# Shaping a minibinder around a loop of a thioredoxin-like protein

A phenylalanine in a loop marks this site on the target, a thioredoxin-like fold domain-containing protein from Vagococcus. The starting design, a helical minibinder of 94 residues, gathers side chains from its fourth, fifth and sixth helices around that ring.

Target sequence: MEIIEVSKISDKIGIQLGDENAPVVVMEYVNLRCPYCLQWFEDSRETYHELIENGTVRKVLKLFDKEKFGLHYGNVLHRYVPKHASYEEVDAVLDKIYHSQTRWGEMNREMGSASVAEYAEKILHLTEDADEEMSQAIIDETISAGVQFVPTMVVGDHVFDQKISQEEFRQLIEEEKQKQLSS

Starting binder sequence: SEKLKEIIEFVQSQEMDEDKKKAIKLTAALVAWDGDKELAIEVVEKSGIDIEDLKGLAGELKHNKPLKKKVKSILDNAKSPKEFQEKILDLYTF

The two are predicted to dock like this:
């Protein structure tokens, strides 16, 4: 089991979703080809919608480009997530990408990355918004902090994956909220 | 070369999922294919590797040069068959 150094994880690196003044920051590392990241997206979507809308949570989405078999097509789709858009706009894009994962994620090996990019543009009707500096900063941060796997979520000093229940997730957020309001 | 043959024999002897053994052997054979096609053919024949699976993996790496370089670096730098196996299996995690 890897030890993750939360003090080396910055809430300034990633896509910023919600009110910058929200008392609780939730950071998450995902790769859009990962089926467990899809599971987390689906399981947490209502929780995030509620807590971002009411100003409790700012989500920092860290799209983690990984050079691994089966994940590198997700690296292509990361270029098609708006980097400077509202939570609602980003959520709609993620919905399209994640719920077509089996189509673009299982494309013929011989067709490669160009076919995935064409799928994003022609089938999903997405516009490329690449940010190579953000992508590299996320990679550098994972090396420094010891983040090896996706999905990985961080609230305060707590690090967890998709297996947490939404009740436990809400509890972690409430605990962090109380810490921030008491400081 | 002898390093490749040693890796294949090591993997064959392991108690692990046959799909994982296949993935490691295919990856090793692919690297050999670029460097020594006669050796790669020998490995395919002796390991029961389907040539169509090898072509598929070759196509995947053709379209991802950073991953191809990483695989090659693992073969070149691994100090043992066990290290090669561990590093290749890590490429199949999330």
């Amino acid at each position: 089991m890897e030890i993750i150094e939360v003090s080396k994880i910055s809430d300034k690196i990633g896509i910023q979703l919600g009110d910058e003044n929200a008392p609780v920051v939730v950071m998450e590392y995902v790769n859009l080809r990962c089926p467990y990241c899809l599971q987390w997206f689906e399981d947490s979507r209502e929780t995030y919608h509620e807590l971002i809308e009411n100003g409790t949570v700012r989500k920092v989405l860290k799209l983690f480009d990984k050079e691994k078999f089966g994940l590198h097509y997700g690296n292509v789709l990361h270029r098609y997530v708006p980097k400077h858009a509202s939570y609602e706009e980003v959520d709609a894009v993620l919905d399209k990408i994640y719920h077509s994962q089996t189509r673009w994620g299982e494309m013929n090996r011989e067709m490669g990355s160009a076919s995935v990019a064409e799928y994003a543009e022609k089938i999903l009707h997405l516009t490329e918004d690449a940010d190579e500096e953000m992508s590299q900063a996320i990679i550098d941060e994972t090396i420094s902090a010891g983040v090896q796997f996706v999905p990985t979520m961080v609230v305060g000093d707590h690090v967890f994956d998709q297996k947490i229940s939404q009740e436990e997730f809400r509890q972690l957020i409430e605990e962090e909220k109380q810490k921030q309001l008491s400081s | 070369s002898e390093k490749l043959k040693e890796i294949i024999e090591f993997v064959q002897s392991q108690e692990m999922d046959e799909d994982k053994k296949k993935a490691i052997k295919l990856t090793a054979a692919l690297v050999a294919w670029d460097g020594d096609k006669e050796l790669a053919i020998e490995v395919v024949e002796k390991s029961g590797i389907d040539i169509e699976d090898l072509k598929g993996l070759a196509g995947e790496l053709k379209h991802n040069k950073p991953l191809k370089k990483k695989v090659k670096s693992i073969l070149d730098n691994a100090k043992s068959p066990k290290e090669f196996q561990e590093k290749i299996l890590d490429l199949y995690t999330f």

Every structure and every effect on binding described here is computed, not measured. Each candidate is made from the best design so far and compared with it.

## The rim of the site and the binder's tail

What does His63Tyr/Asp90Tyr do, placing tyrosines in binder helices 4 and 6?

The predicted effect is strongly negative, and the starting design stays. In that design, His63 hydrogen bonds to the backbone of target Glu110 and rests against Met111 and Gly112. Binder Asp90 holds target Lys68 through a salt bridge and a hydrogen bond from its own backbone. The candidate cannot be placed reliably on the target, so its contacts are unknown. Lost charge or added bulk could be responsible.

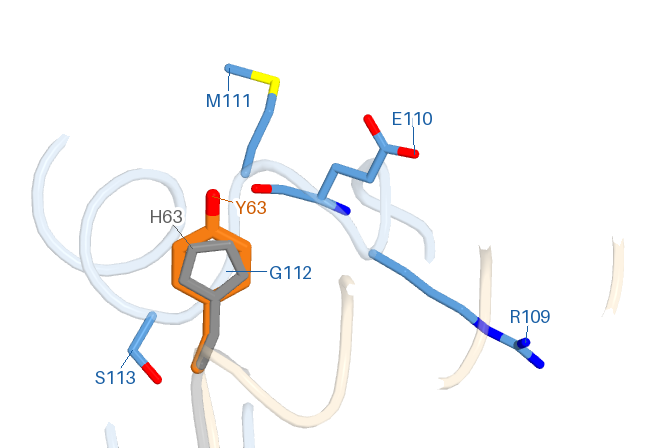
His63Tyr is overlaid on the earlier pose, with the old side chain gray, the new one orange and target residues Arg109 to Ser113 blue. These views use one predicted model apiece and draw its polar contacts as dashes; the text goes by what most predictions agree on, which may be fewer bonds.

How does Trp33Tyr/Gly59Asn/Asn64Ser/Phe94Tyr fare?

It is predicted to be helpful, and all four substitutions are carried forward. In the loop after helix 4, Ser64 hydrogen bonds to target Glu67, whereas Asn64 bonded to target His72; both lean on that histidine. Binder Lys70 also gains a bond to the Glu67 backbone.

At the binder's tail, Tyr94 behaves like Phe94, lying against target Cys34, Pro35, Tyr36 and Leu71 while its backbone bonds to target Lys66 and Val150. Position 59 only grazes the target, and position 33 has no lasting contact. The new bonds to Glu67 may explain the gain, but no substitution is tested alone.

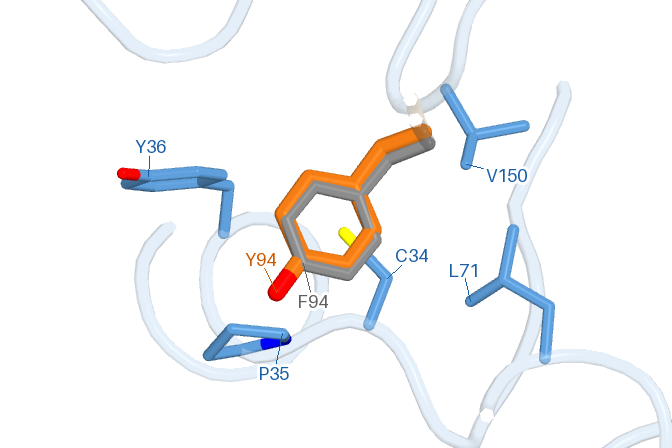
Phe94Tyr is shown with target Cys34, Pro35, Tyr36, Leu71 and Val150.

What follows from His63Thr/Asp90Tyr?

This pair is predicted to be very harmful and is dropped. In the best design so far, His63 merely brushes target His72 and Tyr73, and Asp90 keeps only its backbone bond to target Lys68. These modest contacts do little to explain why the candidate has no dependable binding mode. Asp90Tyr is common to both setbacks, which makes it a suspect, although position 63 changes each time too.

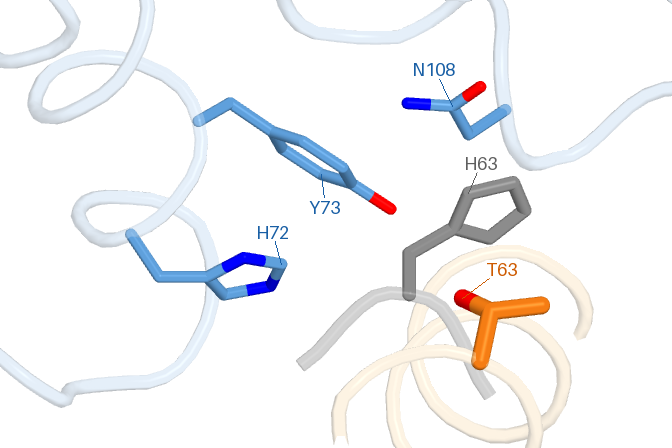
His63Thr is overlaid on the earlier pose near target His72, Tyr73 and Asn108.

## Around the target's Phe69

Does Asn59Tyr/Ser64Gln/Leu91Ile help or hurt?

Its predicted effect is negative by a wide margin, so none of it is kept. Asn59 lightly touches target Arg109 and Glu110, and binder Ser64 bonds to target Glu67. Leu91, in helix 6, both presses on target Phe69 and shares a backbone hydrogen bond with it. The new contacts are uncertain. Isoleucine branches close to the backbone and might disturb that pairing, or the larger residues at 59 and 64 might crowd the rim.

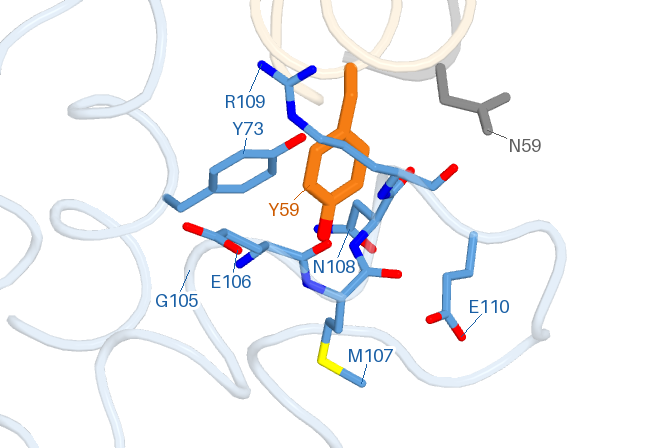
Asn59Tyr is superimposed on the earlier pose beside target Tyr73 and Gly105 to Glu110.

What happens with Leu57Val/Ser64Lys/Leu67Pro?

The candidate is predicted to be severely harmful and is set aside. Binder Leu57 and Leu67 both touch target Phe69, with Leu67 also reaching Lys68 and His72. No trustworthy arrangement emerges after the change, and each substitution offers a possible reason. Valine has a shorter reach, proline can disrupt helix 5, and lysine may be too long to replace serine's bond to target Glu67, despite its complementary charge.

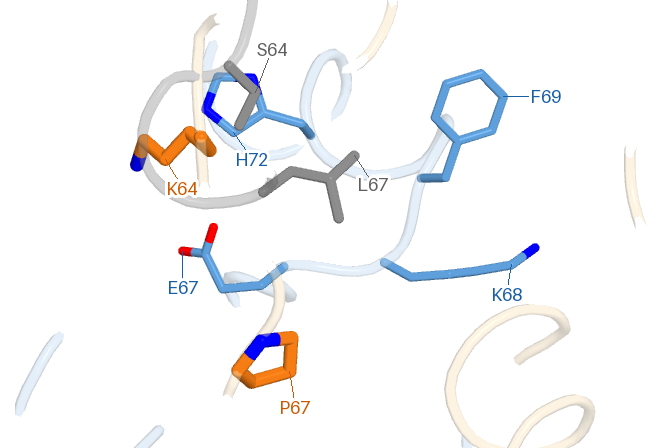
Ser64Lys and Leu67Pro appear with target Glu67, Lys68, Phe69 and His72.

How does the binder respond to Pro66Arg/Leu67Thr/Val71Arg/Tyr92Phe?

The predicted effect is large and negative, leaving the best design so far unchanged. Binder Pro66 sits against target Glu67, while binder Leu67, Val71 and Tyr92 help enclose target Phe69. The candidate's position on the target is unresolved. Putting polar threonine and charged arginine into a hydrophobic lining plausibly spoils it, though the other two substitutions may contribute.

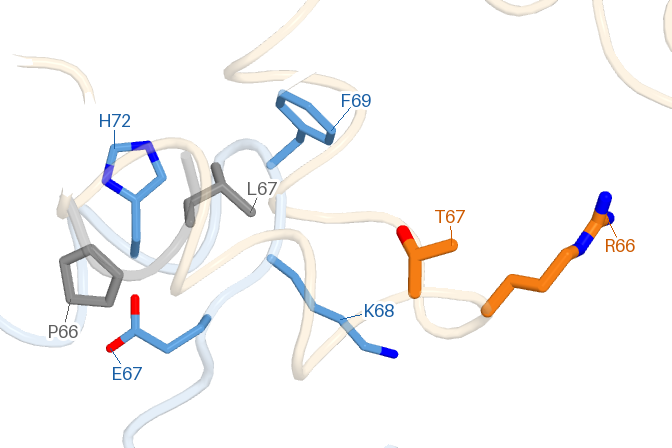
Leu67Thr and Pro66Arg are laid over the earlier pose with target Glu67, Lys68, Phe69 and His72.

## Helix 6 and the C-terminus

What comes of exchanging aromatic rings in Tyr92Trp/Tyr94His?

The exchange is predicted to be highly harmful, and both tyrosines stay. Tyr92 meets target Phe69, and Tyr94 covers the target patch of Cys34, Pro35, Tyr36 and Leu71. With no reliable complex to inspect, one can only infer that tryptophan is too bulky or that the smaller, more polar histidine covers its patch poorly.

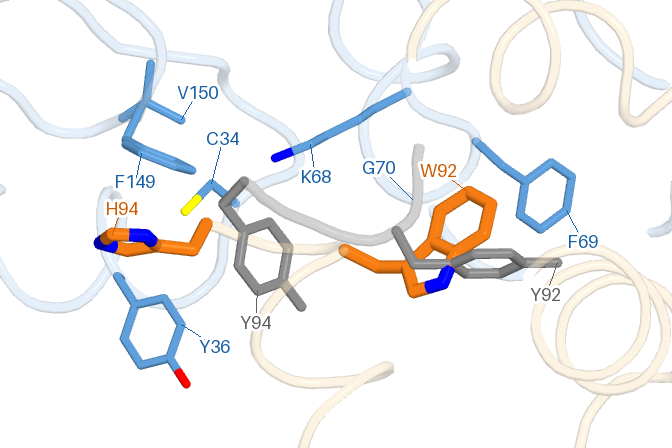
Tyr94His and Tyr92Trp are drawn with target residues including Cys34, Tyr36, Phe69 and Val150.

And what of Tyr92Phe/Tyr94Phe, which takes the hydroxyl off each ring?

Here the predicted effect is sharply negative, and the candidate is discarded. It has no well-defined placement, which the old contacts do not explain, since neither hydroxyl has an identified bond to the target. Phe94 makes the same contacts in the starting design as Tyr94 does now, so suspicion leans toward Tyr92Phe, without proof.

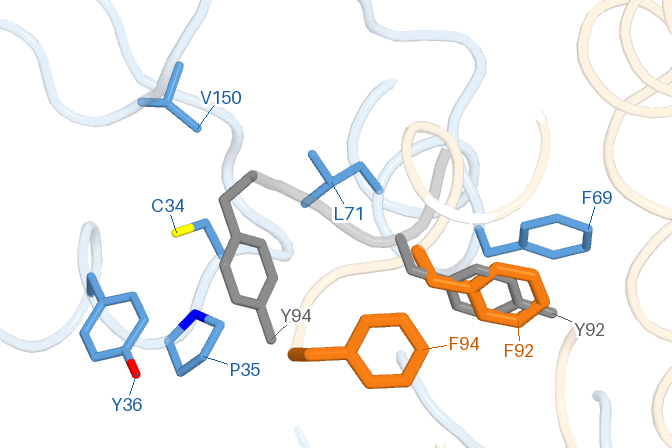
Tyr94Phe and Tyr92Phe are overlaid on the earlier pose near target Cys34, Pro35, Tyr36, Phe69, Leu71 and Val150.

Where does Leu67Met/Leu91Arg/Tyr92Asp lead?

It is predicted to be very harmful and goes no further. All three original binder residues touch target Phe69, and their replacements cannot be located with confidence. Burying charge is costly, so arginine and aspartate probably suit this hydrophobic cluster poorly. The milder change to methionine cannot be judged separately.

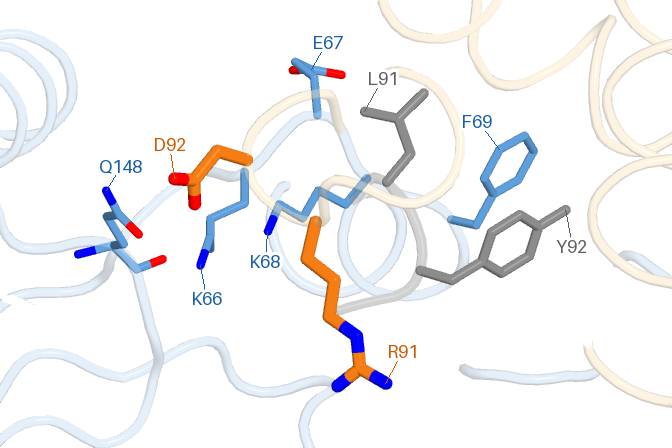
Leu91Arg and Tyr92Asp are set on the earlier pose beside target Lys66 to Phe69 and Gln148.

## Helix 4 and its neighbours

What is the result of Phe10Tyr/Glu60Ile/His63Glu?

The predicted effect is positive, and this becomes the best design so far. Glu60 lay against target Phe69, His72 and Tyr73, hydrogen bonded to His72 and the Gly70 backbone, and formed a salt bridge with Arg109. Ile60 gives up the polar links but still touches those rings, a setting that should suit a hydrophobic side chain.

Glu63 turns a glancing contact into hydrogen bonds with target His72 and Ser113, including the serine's backbone, and fits against Gly112 and Ser113. Position 10 makes no steady contact. Elsewhere, binder Ser64, Leu67 and Lys70 lose contacts with target His72, Lys68 and Glu67, respectively. Hydrophobic packing at 60 together with polar anchoring at 63 seems to outweigh those losses.

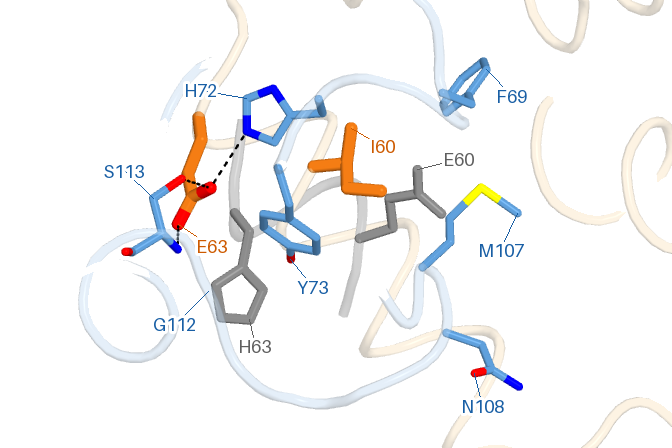
Glu60Ile and His63Glu are shown with target residues including Phe69, His72, Tyr73, Gly112 and Ser113.

How does Glu52Lys/Leu75Tyr compare?

The pair is predicted to be helpful, and both substitutions are retained. Glu52 placed a negative charge near target Glu110, whereas Lys52 settles against that residue. Binder Asn59 also gains a hydrogen bond to the backbone of target Arg109. Relief of charge repulsion is a likely explanation, although Tyr75, which has no stable target contact, could act through helix 5.

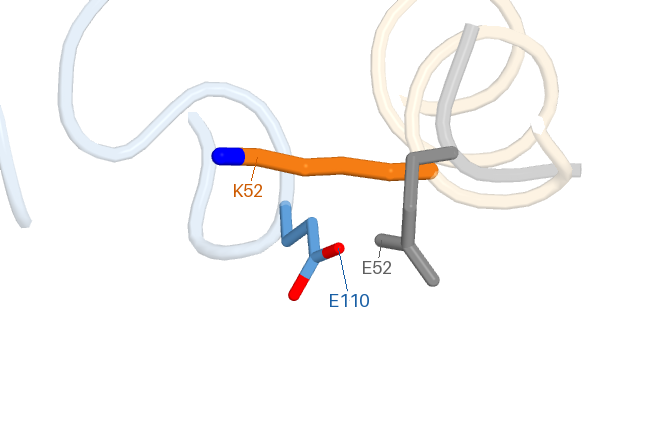
Glu52Lys appears next to target Glu110.

What does Leu57Val/Ile60Leu/Pro66Arg/Leu67Val bring?

A strongly negative effect is predicted, so the candidate is not adopted. Binder Leu57, Ile60 and Leu67 all meet target Phe69, and Pro66 touches target Glu67. The candidate finds no convincing fit even though the replacements around the ring remain hydrophobic. Length and branching may therefore matter here, but Pro66Arg prevents a clean conclusion.

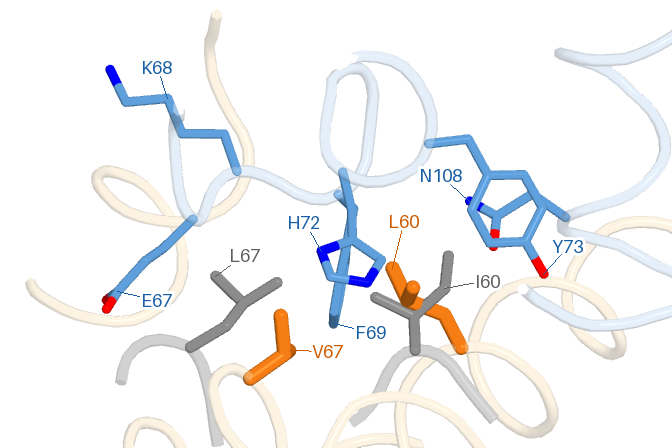
Ile60Leu and Leu67Val are drawn with target Glu67, Lys68, Phe69, His72, Tyr73 and Asn108.

## The flanks and the supporting helices

How does Asn59Gly/Tyr94Pro turn out?

It is predicted to be markedly harmful, and Asn59 and Tyr94 remain. Gly59 loses the hydrogen bonds to the backbone of target Arg109 and Glu110. Pro94 still touches target Cys34 and Tyr36 and bonds to Lys66, but loses Pro35, Leu71 and the backbone pairing with Val150. That fits proline's lack of both an aromatic ring and a backbone NH.

Binder Lys52 and Glu63 also come away from target Glu110 and Gly112, respectively, while binder Thr93 gains a backbone bond to target Lys68. Both flanks lose contacts, so either substitution could account for much of the decline.

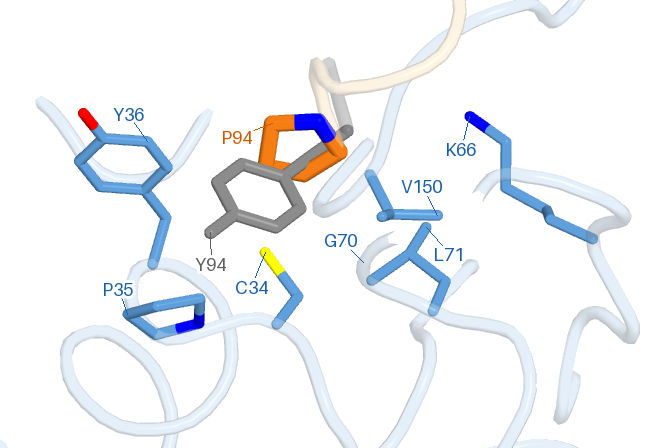
Tyr94Pro is shown with target residues including Cys34, Pro35, Tyr36, Lys66, Leu71 and Val150.

What about Leu30Ala/Pro66Lys?

Its predicted effect is positive, and both substitutions are carried forward. Binder Lys66 rests on target Glu67, as the proline did, and position 30 in helix 2 has no persistent target contact before or after. The contacts thus leave the gain unexplained. A positive charge near Glu67 might help, though no salt bridge appears, or alanine might adjust the binder's internal packing.

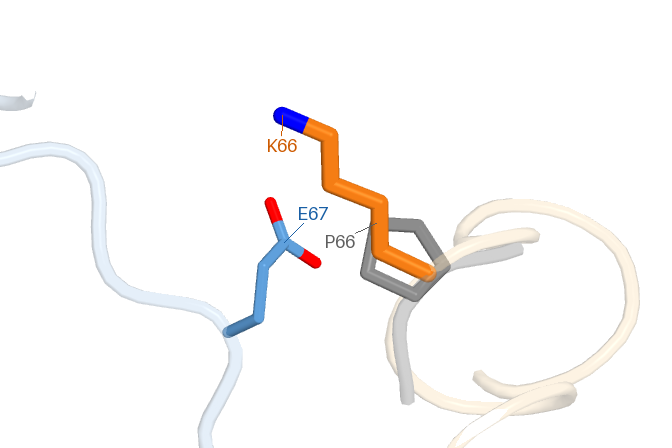
Pro66Lys is drawn beside target Glu67.

What is the effect of Met16Leu/Lys25Gln/Asp76Lys?

It is predicted to be harmless but of no clear benefit, so the best design so far stands. These binder positions lie in a loop, helix 2 and helix 5, and none engages the target steadily in either form, which is consistent with a neutral result.

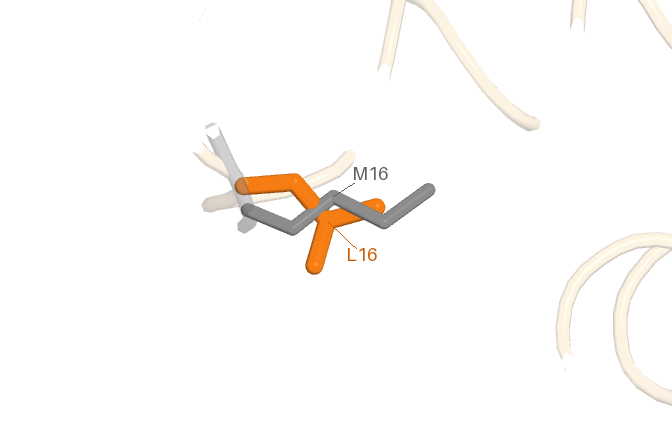
Met16Leu is shown with no target residue close enough to be drawn.

## The whole interface

The best design overall is the one completed by Leu30Ala/Pro66Lys. It also carries Phe10Tyr, Trp33Tyr, Glu52Lys, Gly59Asn, Glu60Ile, His63Glu, Asn64Ser, Leu75Tyr and Phe94Tyr. Relative to the start, the predicted effect is strongly positive, and the interface is modelled with confidence.

Final binder sequence: SEKLKEIIEYVQSQEMDEDKKKAIKLTAAAVAYDGDKELAIEVVEKSGIDIKDLKGLANILKESKKLKKKVKSIYDNAKSPKEFQEKILDLYTY

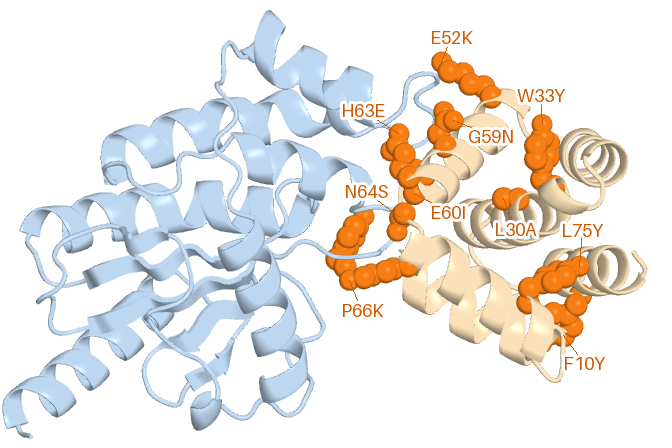
The final complex has the target in pale blue and the binder in pale orange, with side chains that differ from the start as orange spheres.

The predictions favor a close hydrophobic enclosure for target Phe69, built from binder Leu57, Ile60, Leu61, Leu67, Val71, Leu91 and Tyr92, with Thr27 alongside. Backbone hydrogen bonds from binder Asp90 and Leu91 secure the same target loop. At the tail, they favor an aromatic residue such as Tyr94, able to cover target Cys34, Pro35, Tyr36 and Leu71 while its backbone pairs with Val150.

Around this core, the favored side chains are polar: lysine at 52 near target Glu110, asparagine at 59 for the backbone of target Arg109 and Glu110, glutamate at 63 for target His72 and Ser113, and serine at 64 with lysine at 66 beside target Glu67. Each arrives with other substitutions, so its individual value is an inference.

With the same caution, the predictions argue against charged or shortened side chains around Phe69, proline at binder position 67 or 94, tyrosine in place of Asp90, and replacing Tyr92 even with another aromatic residue.